# A minibinder for a bacterial reverse transcriptase domain-containing protein

Our target came from a bacterial reverse transcriptase domain-containing protein, with this sequence: MENTNRVLKGVVQGGPLSPLLSNIMLDEFDMELERRGHRFVRYADDCLIFCKSKRACERVKESITLFIETVLHLKVNKDKTTIEYA

Our starting point was this 64-residue minibinder: PPPRYVPFYIPTKNGRKRIKLGVEGESIRVELEDPDTSKEDVVNFLNSVPLEALIEYVRKALAQ

Here is the predicted structure of the unmutated complex.
Amino acid sequence: MENTNRVLKGVVQGGPLSPLLSNIMLDEFDMELERRGHRFVRYADDCLIFCKSKRACERVKESITLFIETVLHLKVNKDKTTIEYA
Amino acid sequence: PPPRYVPFYIPTKNGRKRIKLGVEGESIRVELEDPDTSKEDVVNFLNSVPLEALIEYVRKALAQ
């Protein structure tokens, strides 16, 4: 078990949707993170998710990206989505 | 000058809450504008995450 924490930082890019519709989709995003039991902090379209290990962050990143792109039909900014040592 | 705060969304055991966070020195400052938001729930969340990582994140948000 790793003794260090890792953080996943990511930015959801807006689609062609209006700002109101984007806010509705981010509400859905927050509810999904909440349903999964993730510790997170969201600031506008930027989000920080806390994980116990780099491997957990990799799994969350893959799973959350899939949800955002296939369920919410939004794009993840991959250049601004990183896993960092806490 | 007055401390700056920006709004964040966090999970608590009583649901997602919108709270305002600021940084003073090496400390997080919390502003609860909604009287229905439990201070205990917010403190429990803050104790559940790496504080230094949260402070850095808040600082970056304040700098924007």
């Amino acid at each position: 078990m790793e003794n260090t924490n890792r953080v996943l930082k990511g930015v959801v890019q807006g689609g062609p949707l209006s700002p109101l519709l984007s806010n509705i989709m981010l509400d859905e995003f927050d509810m999904e993170l909440e349903r999964r039991g993730h510790r997170f902090v969201r600031y506008a379209d930027d989000c920080l998710i806390f994980c116990k290990s780099k491997r957990a962050c990799e799994r969350v990143k893959e799973s959350i990206t899939l949800f955002i792109e296939t369920v919410l039909h939004l794009k993840v900014n991959k250049d601004k989505t990183t896993i960092e040592y806490a | 000058p007055p401390p700056r705060y920006v709004p964040f969304y966090i999970p608590t055991k009583n649901g997602r809450k919108r709270i305002k966070l600021g940084v003073e020195g090496e400390s997080i400052r919390v502003e609860l504008e909604d009287p229905d938001t439990s201070k205990e729930d917010v403190v429990n969340f803050l104790n559940s995450v790496p504080l230094e990582a949260l402070i850095e994140y808040v600082r970056k948000a304040l700098a924007q």

The site centred on a target strand running from Phe40 to Tyr43, with an acidic helix nearby carrying Asp27, Asp30 and Glu34. The binder's first strand paired with that target strand, while its helices and the loop between them covered target Val41, Leu48 and Phe50.

Each round made one or more replacements in the binder, always starting from the running best. All the structures and binding effects were computed, so experiments might tell a different story.

## The paired strands and their surroundings

The first round changed Ile10 to Ser, which produced far looser predicted binding than the starting design. In the binder's first strand, isoleucine had rested against target Val41; with serine, no reliable bound arrangement emerged. A small polar side chain probably could not cover that hydrophobic spot.

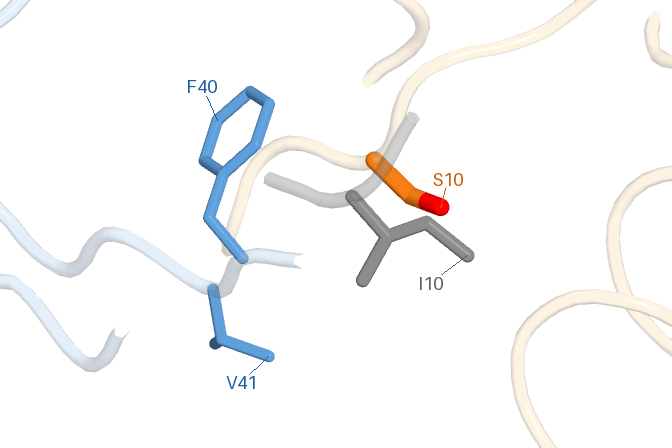
Ile10 to Ser is shown beside target Phe40 and Val41, with the old side chain gray, the new one orange and target residues blue. Dashes in these pictures mark polar contacts in a single prediction; some don't hold up in repeat predictions, and the text doesn't count them.

Next came Pro11 to Phe, which seemed to hurt modelled binding badly. The proline had sat against target Phe40, and the variant could not be placed with confidence. Phenylalanine may have been too bulky so close to the target strand.

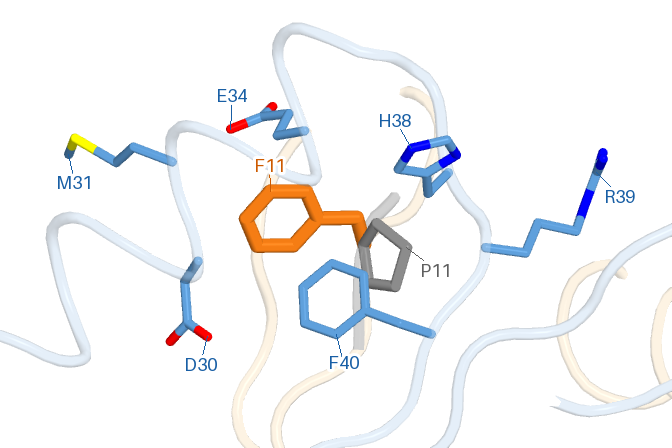
Pro11 to Phe is shown with target Glu34, His38, Arg39 and Phe40.

Together, Tyr9 to Gly, Gly15 to Ser and Lys60 to Arg made the binder far inferior in predicted binding. Binder Tyr9 had lain against target Arg42 and hydrogen-bonded to it, backbone to backbone. Flexible glycine might have loosened that pairing, but the complex was uncertain and any of the replacements could have contributed.

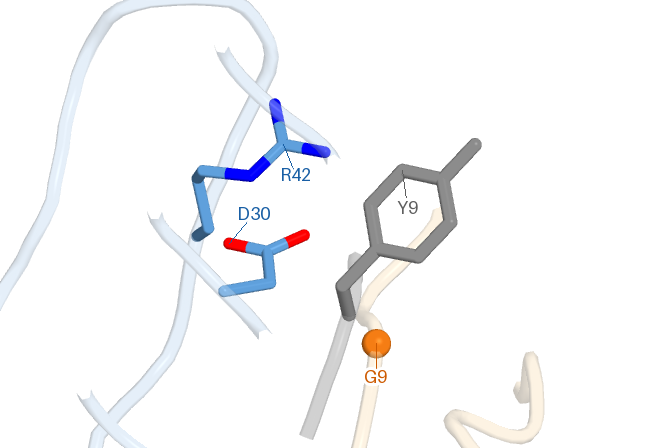
Tyr9 to Gly is overlaid on the earlier pose, near target Asp30 and Arg42.

Following Pro7 to Leu, Phe8 to Val and Val49 to Thr, the binder was expected to bind much less tightly. Binder Phe8 had covered target Val41 and Tyr43, and loop residue Val49 had met target Arg39 and Phe50, while binder Pro7 made little contact. No dependable pose remained, perhaps because the combination removed too much hydrophobic surface.

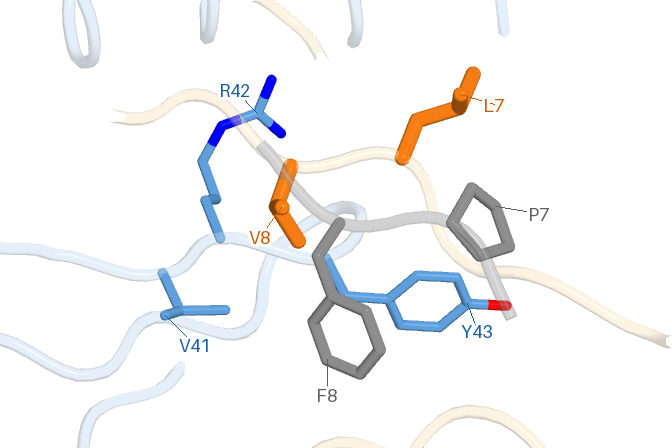
Phe8 to Val and Pro7 to Leu appear beside target Val41, Arg42 and Tyr43.

The binder bearing Gly15 to Phe was predicted to engage the target far less tightly. This loop glycine had only grazed target Glu34, so lost contacts hardly explained why the pose became uncertain. The loop may have needed a backbone shape that glycine adopts easily. Our starting design remained the running best.

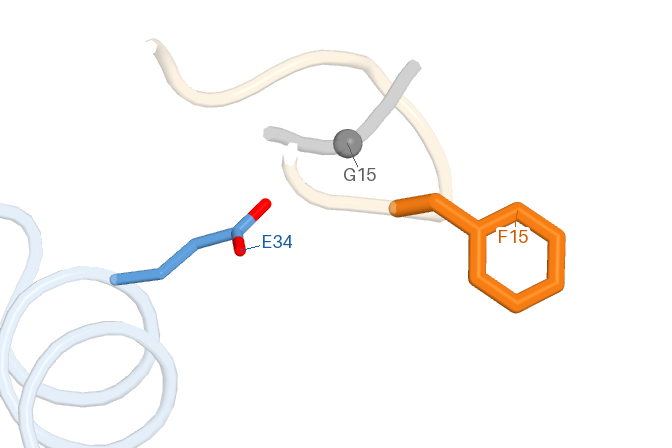
Gly15 to Phe is shown near target Glu34.

## The binder's second helix and first strand

For the variant with Val6 to Leu, Glu56 to Arg and Lys60 to Met, predicted affinity rose, and all three were carried forward. Binder Leu6 kept valine's contact with target Tyr43. In the second helix, Arg56 hydrogen-bonded to the backbone of target Tyr85, whereas glutamate had lacked a steady partner. Met60 lay against target Lys9, where lysine had brought positive charges together. Each was plausible chemistry, but none could take the credit alone.

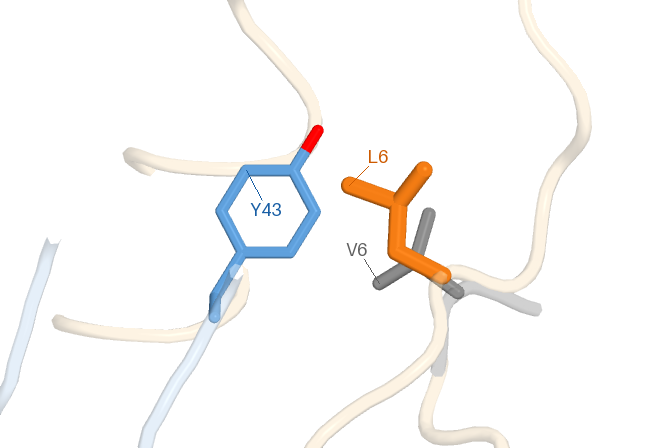
Val6 to Leu is shown against target Tyr43.

Ile10 to Lys, Gly15 to Asn and Arg56 to Gly produced far looser computed binding than the new running best, with no convincing pose. The combination put a charge where isoleucine had met target Val41, altered the loop glycine and removed the side chain bonded to target Tyr85. Any of these might have mattered.

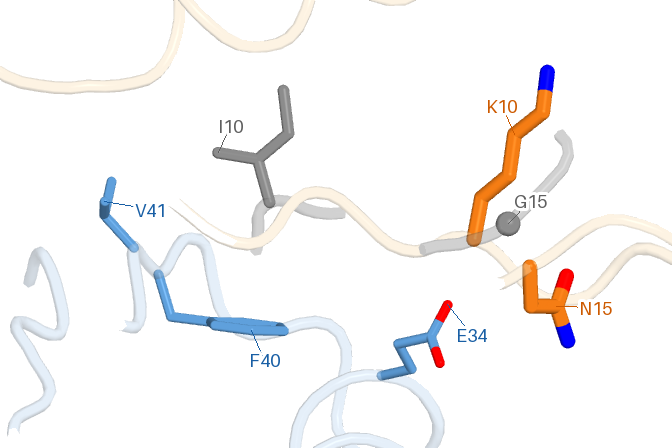
Ile10 to Lys and Gly15 to Asn are overlaid on the earlier pose, near target Glu34, Phe40 and Val41.

Then came Pro11 to Ser, which seemed to help predicted binding and was kept. Serine preserved the contact with target Phe40 and added hydrogen bonds to target His38, Arg39 and Phe40, including a backbone-to-backbone bond with the last. Unlike proline, serine has a backbone NH and a hydroxyl, so it probably extended the strand pairing without phenylalanine's crowding.

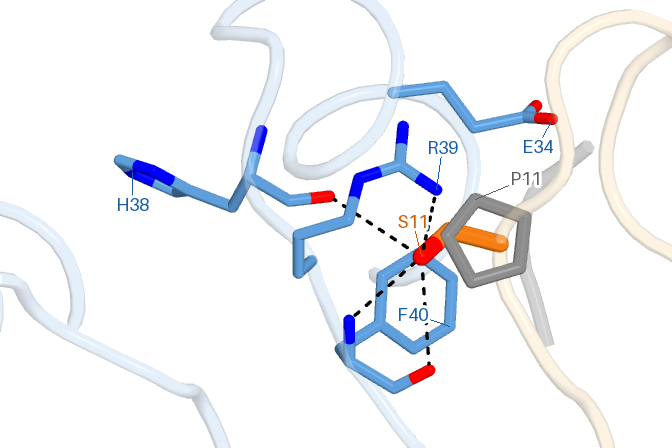
Pro11 to Ser appears with target Glu34, His38, Arg39 and Phe40.

In terms of modelled binding, Phe8 to Val, Gly15 to Lys and Tyr57 to Glu made the binder far inferior to the running best. Binder Tyr57 had nestled among target Val41, Asp46, Cys47 and Leu48. Glutamate gave up most of that, forming a salt bridge with target Lys9 but approaching the target's negatively charged Glu84. Binder Val8 also lost phenylalanine's contact with target Arg42. Lost packing may have outweighed the salt bridge, though the loop replacement was another suspect.

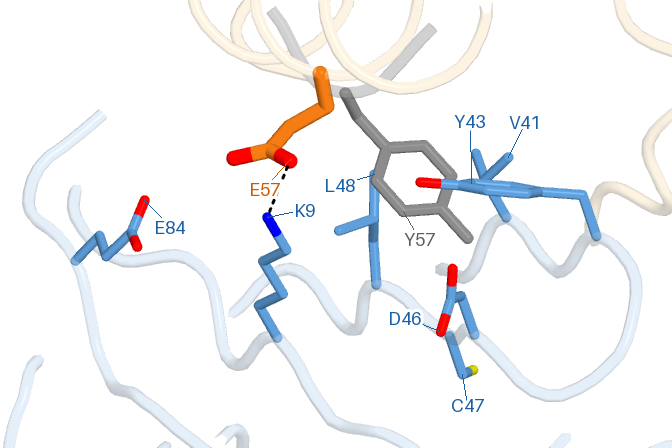
Tyr57 to Glu is shown among target Lys9, Val41, Leu48 and Glu84.

Following Leu54 to Thr and Tyr57 to Phe, the binder was predicted to bind more tightly, and it became the running best. Thr54 gave up leucine's contact with target Val41 and only brushed the surface. Phe57 lost tyrosine's hydrogen bonds to the target backbone but packed more broadly, adding target Lys9, Arg42 and Tyr43. That suggested the ring mattered more than its hydroxyl, although neither replacement was tested alone.

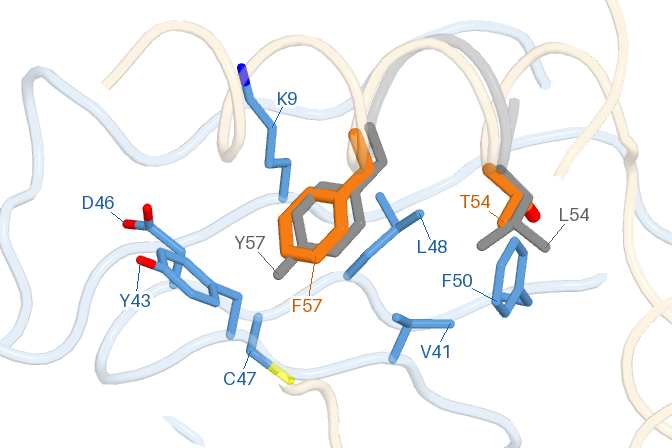
Tyr57 to Phe and Leu54 to Thr appear with target Lys9, Val41, Tyr43, Leu48 and Phe50.

## Around target Phe40, Lys9 and Tyr43

The binder bearing Ser11 to Gln was predicted to engage the target less tightly than the running best. Glutamine reached target Glu34 and still touched target Phe40, but lost serine's hydrogen bonds to the target backbone. A short side chain apparently suited this close approach better.

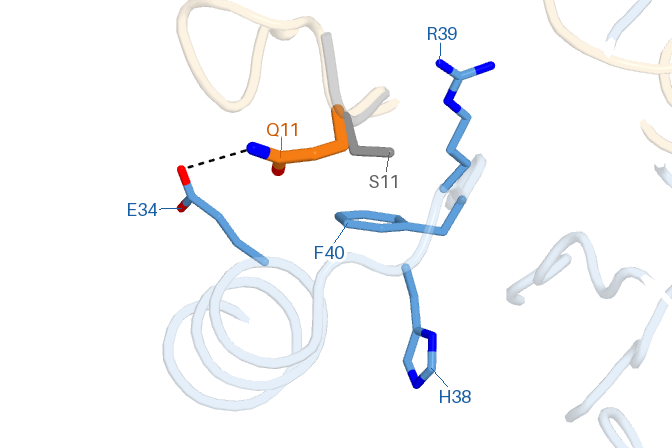
Ser11 to Gln is shown with target Glu34, His38, Arg39 and Phe40.

For the Met60 to Arg variant, computed affinity stayed about level, so methionine remained. Arginine still lay against target Lys9, now with like charges close together, and gained a salt bridge to target Glu84. Attraction and repulsion may have roughly cancelled.

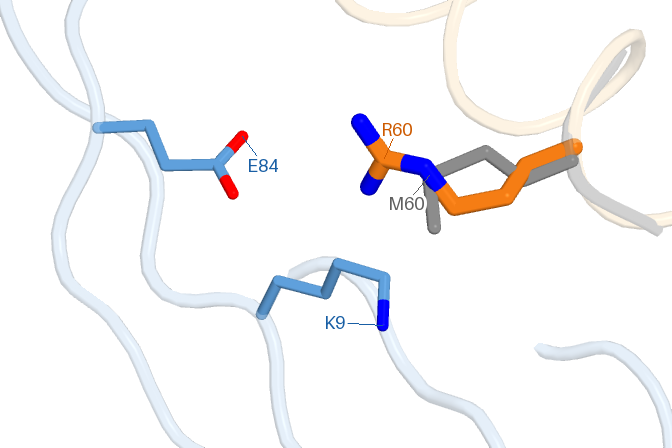
Met60 to Arg appears with target Lys9 and Glu84.

Ala61 to Glu produced far looser predicted binding than the running best. This alanine, late in the second helix, had sat against target Tyr43, and the variant found no trustworthy placement. A larger, charged side chain was probably hard to accommodate there.

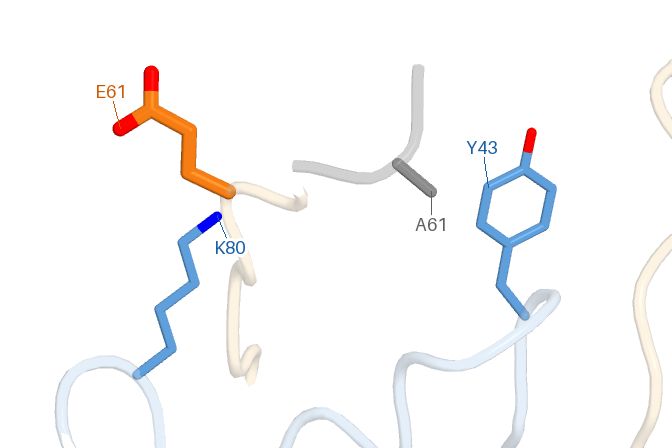
Ala61 to Glu is overlaid on the earlier pose, near target Tyr43 and Lys80.

Next were Phe8 to Tyr and Phe57 to Pro, which seemed to hurt modelled binding severely and left the complex uncertain. Both phenylalanines had covered target Val41 through Tyr43. Proline removed an aromatic ring and probably disturbed the helix, but the effect of the added hydroxyl at position 8 could not be separated out.

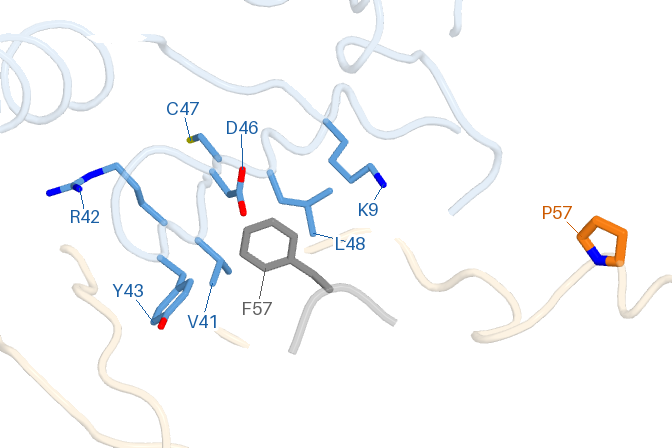
Phe57 to Pro is overlaid on the earlier pose, among target Val41, Arg42, Tyr43 and Leu48.

## Around target Phe50, Arg39 and the acidic helix

In predicted binding, Val49 to Ala left the binder roughly on par with the running best, and valine stayed. Alanine still touched target Phe50, and binder Phe45 traded its contact with target Val41 for that same ring. Neighbours may have compensated for the smaller loop residue.

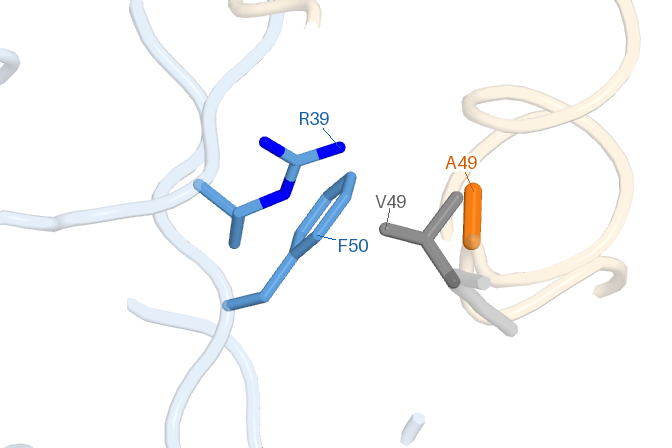
Val49 to Ala is shown beside target Arg39 and Phe50.

Following Arg16 to Val, the binder was expected to bind about as tightly as before, and arginine was retained. From the second strand, it had formed salt bridges with target Asp27 and Asp30 while sitting near the target's positive Arg42. Valine instead packed against target Asp30, Glu34 and Phe40, keeping the backbone hydrogen bond to Glu34. Packing and reduced repulsion perhaps offset the lost salt bridges.

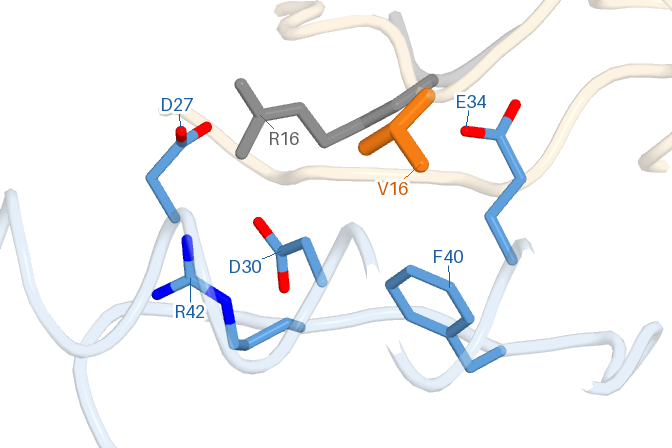
Arg16 to Val appears with target Asp27, Asp30, Glu34, Phe40 and Arg42.

The binder bearing Phe45 to Leu was modelled as engaging the target less tightly. In the first helix, phenylalanine had spanned target Arg39 and Val41, whereas leucine reached only Arg39. Neighbouring binder residues gained contacts with that arginine, but these apparently could not make up for the ring.

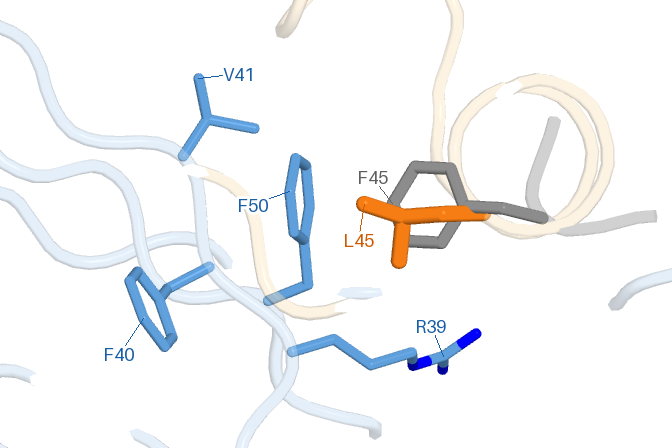
Phe45 to Leu is shown with target Arg39, Phe40, Val41 and Phe50.

## The whole interface

The overall best design came from the tenth round and was predicted to bind far better than the start. It carried Val6 to Leu, Pro11 to Ser, Leu54 to Thr, Glu56 to Arg, Tyr57 to Phe and Lys60 to Met.

Its sequence was: PPPRYLPFYISTKNGRKRIKLGVEGESIRVELEDPDTSKEDVVNFLNSVPLEATIRFVRMALAQ

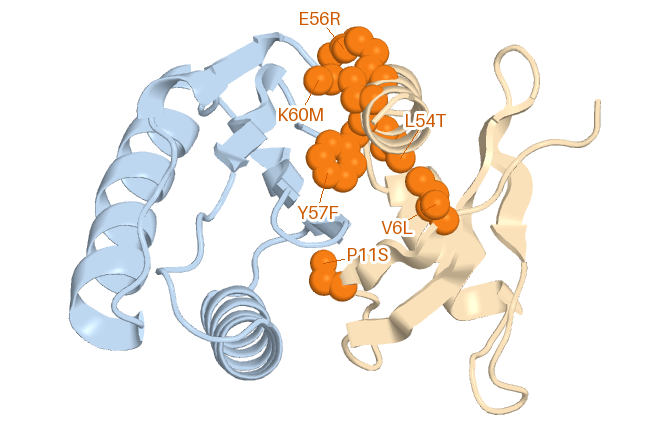
The final complex is shown with the target pale blue, the binder pale orange and side chains that differ from the start as orange spheres.

So what did this target want? The predictions favored a binder strand paired with the target's through positions 9 and 11, with a small hydrogen-bonding serine at 11. They also favored hydrophobic cover over target Val41 and Tyr43. Single replacements supported binder Ile10, aromatic Phe45 and small Ala61, while the case for rings at 8 and 57 rested on contacts and combined replacements. Binder positions 16, 49 and 60 each tolerated an alternative.

The predictions argued against polar or charged residues at binder position 10, long or bulky ones at 11, leucine at 45 and glutamate at 61. They also favored leaving binder Gly15 alone, however little it touched the target.